The starting design is a 73-residue minibinder modelled against 2-hydroxy-3-keto-5-methylthiopentenyl-1-phosphate phosphatase from the Bacteroidota/Chlorobiota group.

Target sequence: MIKIFIDFDGTITTQDVGDAMFISFGGDICNKYIQEYRAGNLTAVDCFNLECHACKGTLQADLDIFLDRQTINSTFTDFHRFCKEQEIPHFILSDGMDYYIKRILENNGITDIPFFTNHLEIVPLENEIEILFKPSFPFLDENCNRCACCKRNHMLARTADDDIIVYIGEGYSDRCPVRYADIVFAKDELLTYCQQENISFFEYRTFSDIKSRMQMLLSHKQSKKNNGLHKRRQAQLATRDVYLGG

Starting binder: MDESIKRLFREEGVDFFSKSVLFLLFAARVFRDTDDPEDRADFLAQAEKAAERYAGDPEKAAALAEAIEIVRS

Modelled complex:
């Protein structure tokens, strides 16, 4: 069975909404925290806690206006419909926050796709206008400090050994899960990473590109392609070299 | 200067020394670079006290020693 796992920030959305939110409401110091995290000098959880702390005193109305201005790639809605019509299980895996993911999906009429991500509680301050951001991390892998929501664990927990894993991403958090995928769609930073690491991938710009490639793969009747795809996943599970960054 | 780190330390009383090794070393770099020698001295004093508290934890003890060296550099 084919199963599709899709990154959210910068993949479904037109920008990295999480980073933009923290910089907009927490200020330029959040950009420093993000850079330190990317350099390996902060854990993902510590970075989120610092970013959320910097956002204390945000106006609820400003947050909601900011999130309601976010856009998704216009071809995603058709891709989601295609997956439903083909009965292909598909999931969002995100190292972002449920508060904004849910809101952005609902604003675009998408209410029936499962997503797994970190939790953001919005807590009103005494004036009931200002808020604080209270993060929690229900999907943290205690043996890893590079992600707050472990995309690899979600992906492997939802796949059987003979399933075909498709991963769609663009950015830093996608570097671990692509090592366990059979088919990778990559752009931007993830594309460069796959080239450097000799990970086979298809380049994409839109979800229409992905849909077209998937239609070709679904029409393919040979089983030899599937046999080769499983070898990479089995090798990565045996080595564990991608997720041992802690 | 990272005013959020200083506020967490000074005003909110967050125990930086119970946090991850990476957080502790990040905080040490912030206090190395501070313009306020009182903040640096207070961080060092608390780090030295935390080194006693975590003497039975080799990884944390090594991290605290490194943090102290960073702030003093």

The binder lies against a mostly helical patch of the target. From its third helix, Phe26 nestles among the target's Lys32, Tyr33, Glu36, Leu42 and Leu50, while Phe23 meets target Asp46 and Leu50. On the same helix, Leu22 covers the target loop from Asn41 to Thr43, and Arg29 forms a salt bridge with target Glu36.

Elsewhere, binder Asp2, Glu12 and Ser20 hydrogen-bond to target Tyr33, His53 and Asp46, respectively, and binder Leu8 rests against that histidine. All structures and binding changes here are computational predictions, not measurements.

## Mutant 1: Ser20→Leu

Ser20→Leu is predicted to be strongly deleterious, so the starting design remains the running best. Serine in this binder loop hydrogen-bonds to target Asp46, whereas the mutant cannot be placed reliably on the target. Leucine has no hydroxyl to offer, and probably crowds the carboxylate with a nonpolar group.

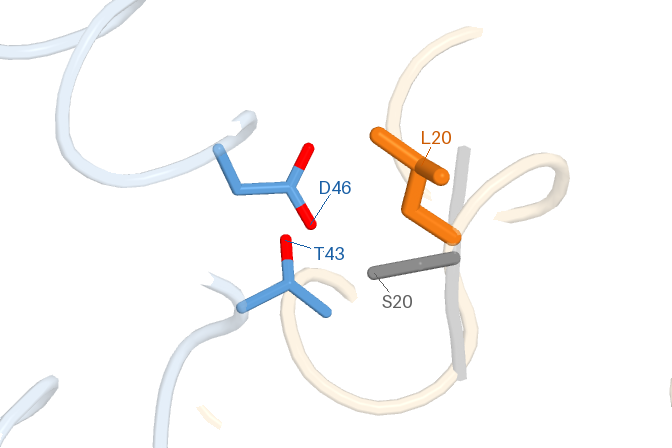
Ser20→Leu laid onto the starting pose near target Thr43 and Asp46, with the old side chain gray, the new one orange and target residues blue. These views use one predicted model apiece and draw its polar contacts as dashes; some don't hold up in repeat predictions, and the text doesn't count them.

## Mutant 2: Phe23→Leu

With Phe23→Leu, the binder is predicted to bind much more tightly, and this becomes the running best. Leucine touches target Asp46 and Leu50 just as phenylalanine does, suggesting that the smaller side chain fits the same site more comfortably. The gain comes even though binder Glu12 loses its hydrogen bond to target His53 and binder Leu22 loses contact with target Thr43.

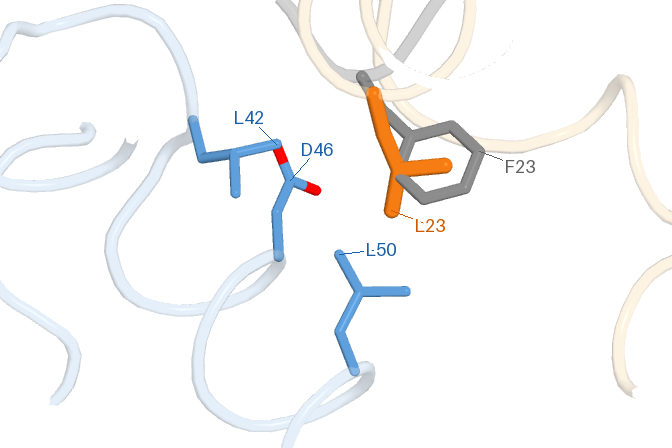
Phe23→Leu beside target Leu42, Asp46 and Leu50.

## Mutant 3: Ile5→Leu and Ala51→Leu

Adding Ile5→Leu and Ala51→Leu gives a mutant that ranks far better, and both join Leu23 in the running best. In the binder's first helix, Ile5 sits against target Leu50, while Leu5 only grazes target Tyr33 and Leu50. Position 51, in the fourth helix, has no lasting contact with the target before or after. The contacts do not explain the gain, and neither mutation can be credited alone.

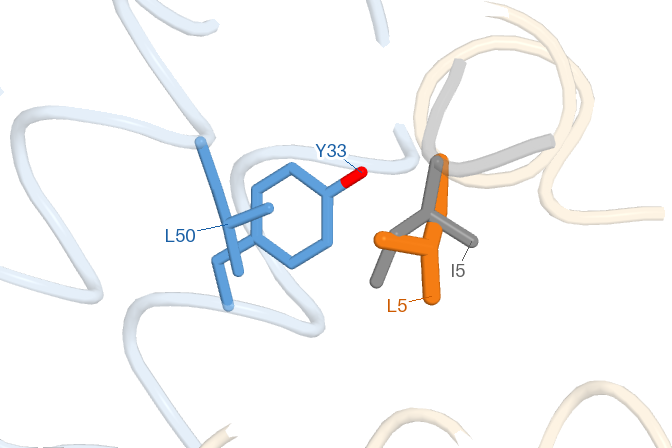
Ile5→Leu beside target Tyr33 and Leu50.

## Mutant 4: Leu8→Trp

Leu8→Trp is predicted to be neutral and is not kept. Leu8, in the first helix, leans on target His53 and makes a backbone hydrogen bond with it. Tryptophan loses that bond but spreads onto target Asn49 and Leu50 as well, and binder Glu11 gains a hydrogen bond to the histidine. Broader contact need not improve a design.

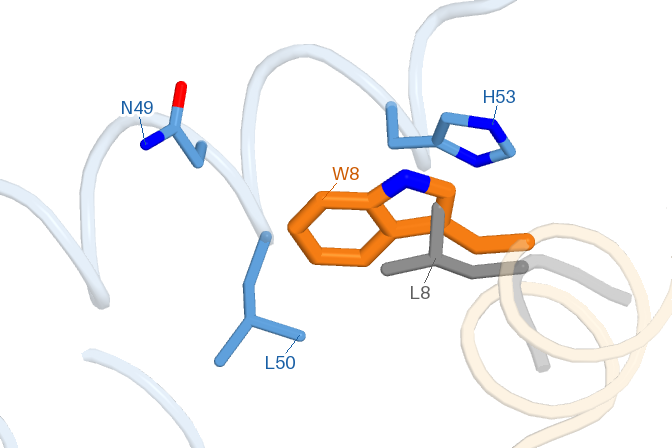
Leu8→Trp with target Asn49, Leu50 and His53.

## Mutant 5: Phe26→Leu

Phe26→Leu ranks far worse than the running best. The phenyl ring spans target Tyr33, Glu36, Leu42 and Leu50, but leucine reaches only Leu42. The substitution that helps at binder position 23 seems to leave this broader site underfilled.

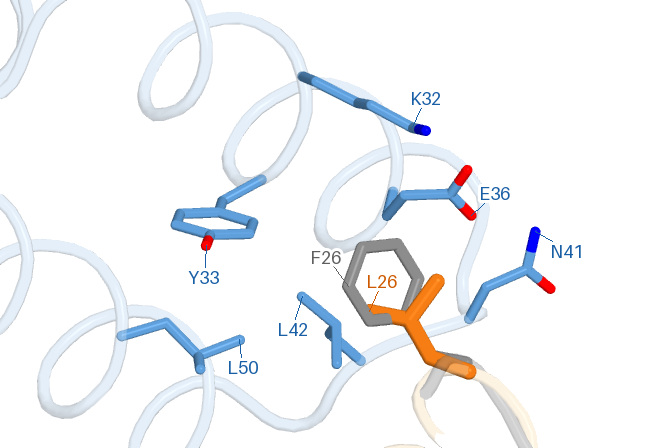
Phe26→Leu among target Tyr33, Glu36, Leu42 and Leu50.

## Mutant 6: Arg7→Lys and Leu22→Phe

Together, Arg7→Lys and Leu22→Phe are predicted to weaken binding greatly, and both are dropped. Arg7, in the first helix, brushes target His53 and Ala54, while lysine makes no persistent contact. Phe22 keeps leucine's contacts with target Asn41 and Leu42 and adds Thr43 and Asn145, yet binder Asp2 loses its hydrogen bond and packing with target Tyr33. The larger ring may shift the binder, but either mutation could be responsible.

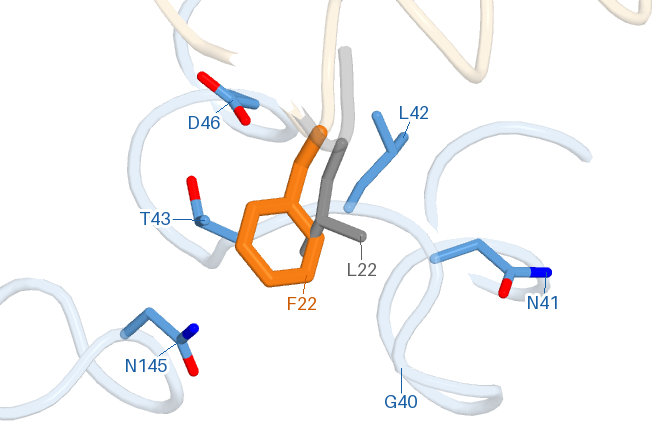
Leu22→Phe near target Asn41, Leu42, Thr43 and Asn145.

## Mutant 7: Leu23→Phe and Phe26→Val

The combination of Leu23→Phe and Phe26→Val ranks far worse. In the running best, these third-helix residues both touch target Leu50, but the mutant has no trustworthy pose to compare. It restores the less favored residue at position 23 and shrinks position 26, so both changes may contribute.

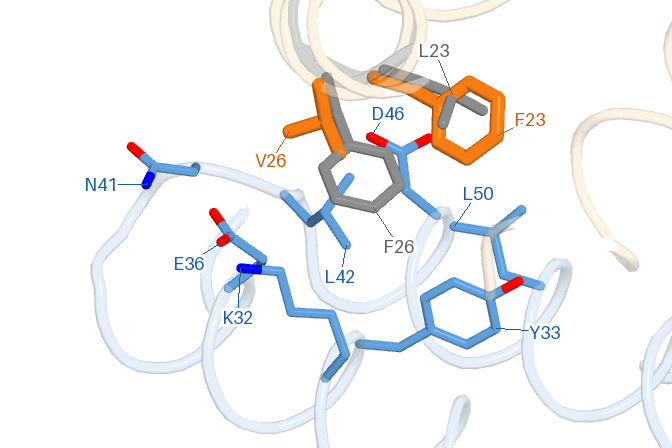
Leu23→Phe and Phe26→Val laid onto the running best's pose, near target Tyr33, Leu42, Asp46 and Leu50.

## Mutant 8: Leu23→Tyr

The Leu23→Tyr mutant is predicted to bind more weakly, so leucine stays. Tyrosine meets the same target residues, Asp46 and Leu50, and no lost partner accounts for the decline. Taken with the phenylalanine result, this suggests that a flat aromatic ring suits the spot less well than a compact, branched side chain.

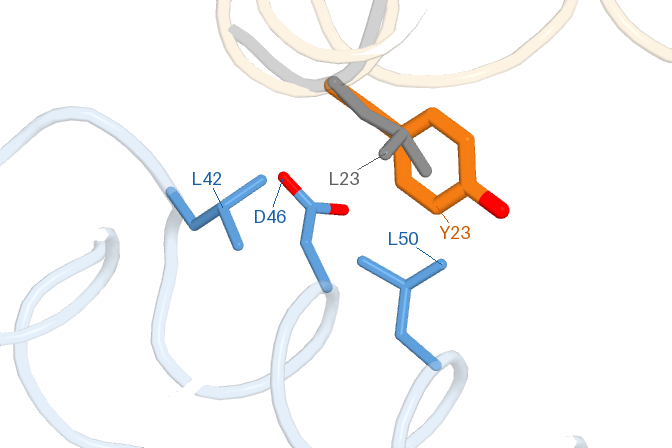
Leu23→Tyr beside target Leu42, Asp46 and Leu50.

## Mutant 9: Phe26→Tyr

Phe26→Tyr is predicted to be deleterious and is set aside. Tyrosine retains the ring's contacts with target Tyr33, Glu36, Leu42 and Leu50 and adds Lys32, while binder Phe16 comes against target Asn49. The contacts alone give no reason for the loss. One possibility is that the added hydroxyl is partly shielded from water without gaining a hydrogen bond in return.

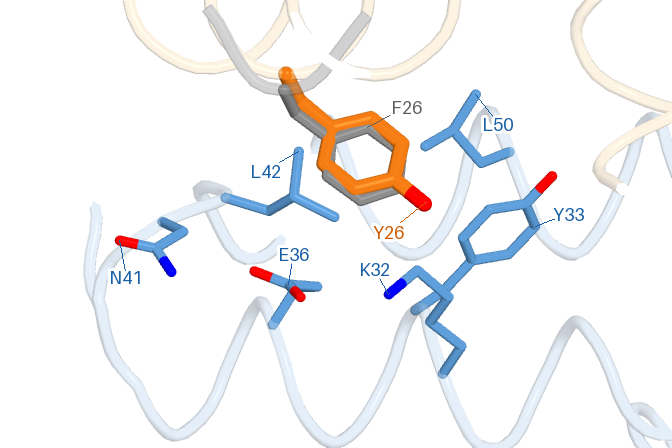
Phe26→Tyr among target Lys32, Tyr33, Glu36, Leu42 and Leu50.

## Mutant 10: Phe26→Ala

With Phe26→Ala, the design ranks far worse, and its position on the target becomes uncertain. A methyl group cannot cover the surface that phenylalanine occupies between target Tyr33, Leu42 and Leu50. As with leucine at this position, lost packing is the likely cause.

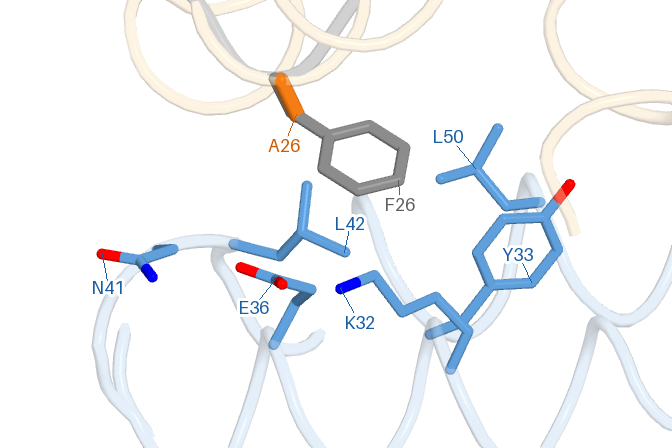
Phe26→Ala laid onto the running best's pose, near target Tyr33, Glu36, Leu42 and Leu50.

## Mutant 11: Arg7→Gln and Leu8→Gln

Weaker binding is predicted for Arg7→Gln with Leu8→Gln, and neither is carried forward. Gln7 gives up arginine's light touch on target His53 and Ala54. Gln8 still lies against the histidine but lacks the backbone hydrogen bond. New hydrogen bonds from binder Ser4 and Glu11 to target His53 apparently do not compensate, though this pair alone cannot show which mutation is costly.

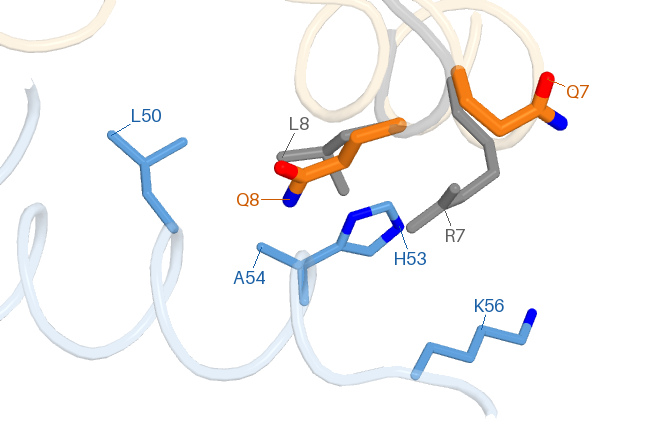
Arg7→Gln and Leu8→Gln with target Leu50, His53, Ala54 and Lys56.

## Mutant 12: Phe26→Met and Gln46→Arg

The mutant carrying Phe26→Met and Gln46→Arg ranks far worse and yields no dependable binding geometry. Flexible methionine may be a poor substitute for the ring against target Tyr33 and Leu50. Binder Gln46, in the fourth helix, has no regular partner on the target, which makes position 26 the likelier cause without proving it.

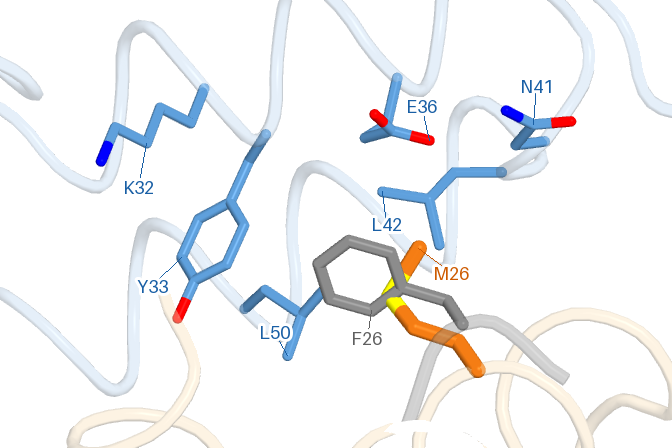
Phe26→Met near target Tyr33, Glu36, Leu42 and Leu50.

## Mutant 13: Arg7→Gln

On its own, Arg7→Gln is predicted to be neutral, leaving the running best unchanged. Glutamine settles against target His53, which arginine only skims, and binder Ser4 and Glu11 again hydrogen-bond to that histidine. This points to Leu8→Gln as the liability in mutant 11. Since tryptophan is tolerated there, binder position 8 appears to prefer a hydrophobic surface against the histidine ring.

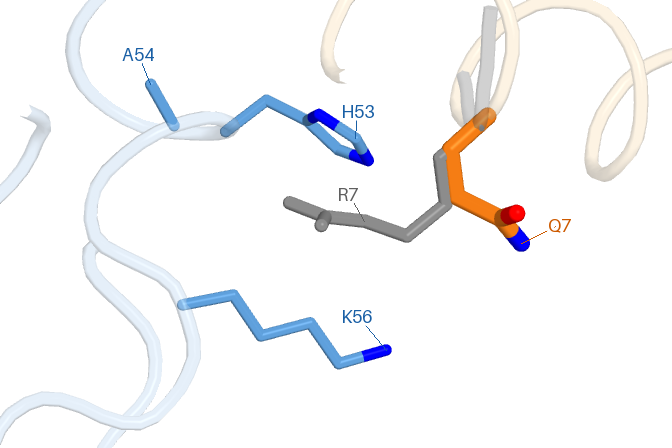
Arg7→Gln beside target His53, Ala54 and Lys56.

## Mutant 14: Phe26→Arg

Phe26→Arg is predicted to be strongly deleterious, with no well-defined placement of the binder. Although target Glu36 is nearby as a possible charge partner, the ring being replaced also lies against target Tyr33, Leu42 and Leu50. That largely nonpolar setting probably accommodates a charged group poorly.

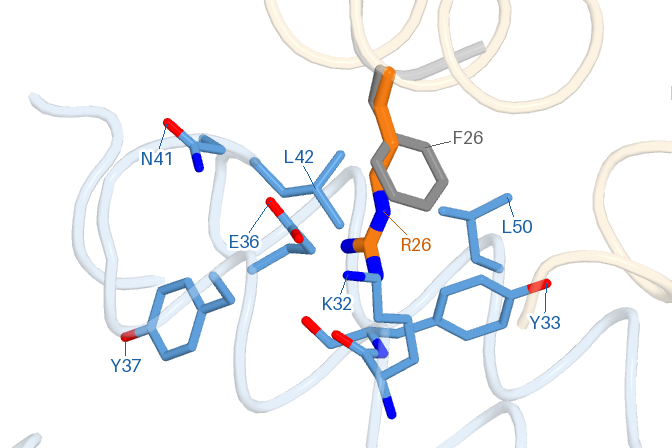
Phe26→Arg laid onto the running best's pose, near target Tyr33, Glu36, Leu42 and Leu50.

## Mutant 15: Asp2→Phe and Leu5→Arg

Pairing Asp2→Phe with Leu5→Arg ranks far worse, and the modelled complex is too uncertain to assign contacts. In the running best, Asp2 in the N-terminal loop touches target Ile29 and hydrogen-bonds to target Tyr33, while Leu5 lies at the edge of target Tyr33 and Leu50. Removing the polar group or bringing a charge to that hydrophobic patch could each do harm.

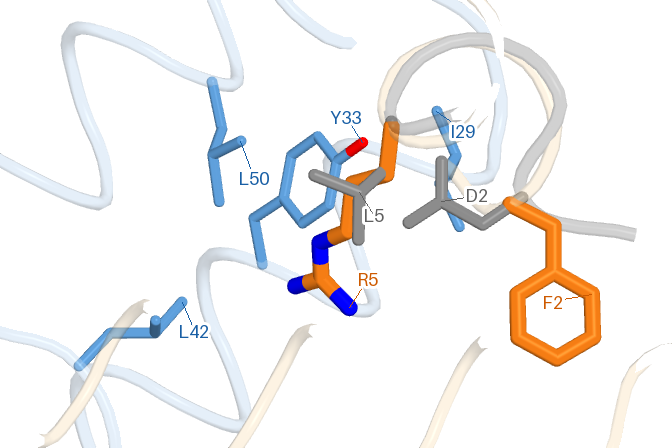
Asp2→Phe and Leu5→Arg laid onto the running best's pose, near target Ile29, Tyr33, Leu42 and Leu50.

## Mutant 16: Leu23→Lys

The Leu23→Lys mutant is predicted to bind much more weakly and is not kept. The binder adopts a different pose: instead of meeting target Asp46 and Leu50, lysine touches target Leu156, hydrogen-bonds to the backbone of target Thr159 and forms a salt bridge with target Asp161. The original site seems to favor nonpolar packing despite its aspartate.

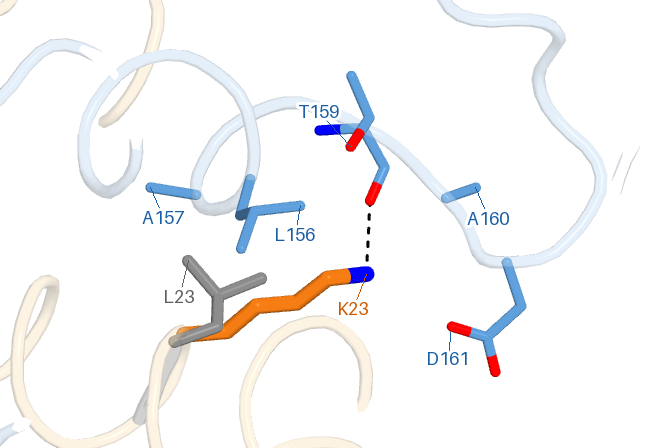
Leu23→Lys near target Leu156, Thr159 and Asp161, with the running best laid onto the mutant's pose.

## The overall best and what the target favors

The best design is mutant 3, which carries Ile5→Leu, Phe23→Leu and Ala51→Leu. It ranks far better than the start, and its interface is predicted with confidence.

Final binder: MDESLKRLFREEGVDFFSKSVLLLLFAARVFRDTDDPEDRADFLAQAEKALERYAGDPEKAAALAEAIEIVRS

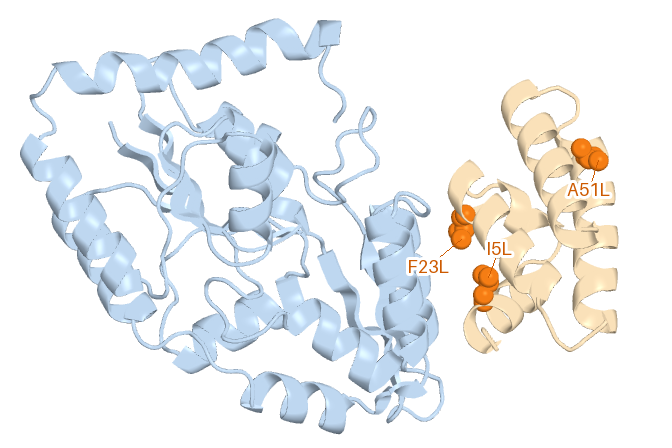
The final complex, with the target pale blue, the binder pale orange and the side chains that differ from the start as orange spheres.

The predictions favor a hydrophobic center on the binder's third helix, with each side chain sized to its site. Position 26 does best with phenylalanine, spanning target Tyr33, Glu36, Leu42 and Leu50. Tyrosine ranks worse there, and leucine, alanine and arginine far worse. Position 23 does best with leucine against target Asp46 and Leu50, ahead of phenylalanine, tyrosine and lysine.

Around this center, the models favor a small hydrogen-bond donor, binder Ser20, facing target Asp46, and leucine or tryptophan at binder position 8 against target His53. Position 7 accepts arginine or glutamine. The best design also keeps Asp2 against target Tyr33 and Leu22 on target Asn41 and Leu42, while its Ser4 makes a backbone hydrogen bond with target His53 and its Glu11 pairs with target Lys56. Binder Leu5 and Leu51 are favored as a pair, and the case for keeping Asp2 and Leu22 likewise rests on double mutants.

On these predictions, the changes to avoid are shrinking position 26, placing an aromatic ring at 23, putting a positive charge at either, and trading the Ser20 hydroxyl for nonpolar bulk.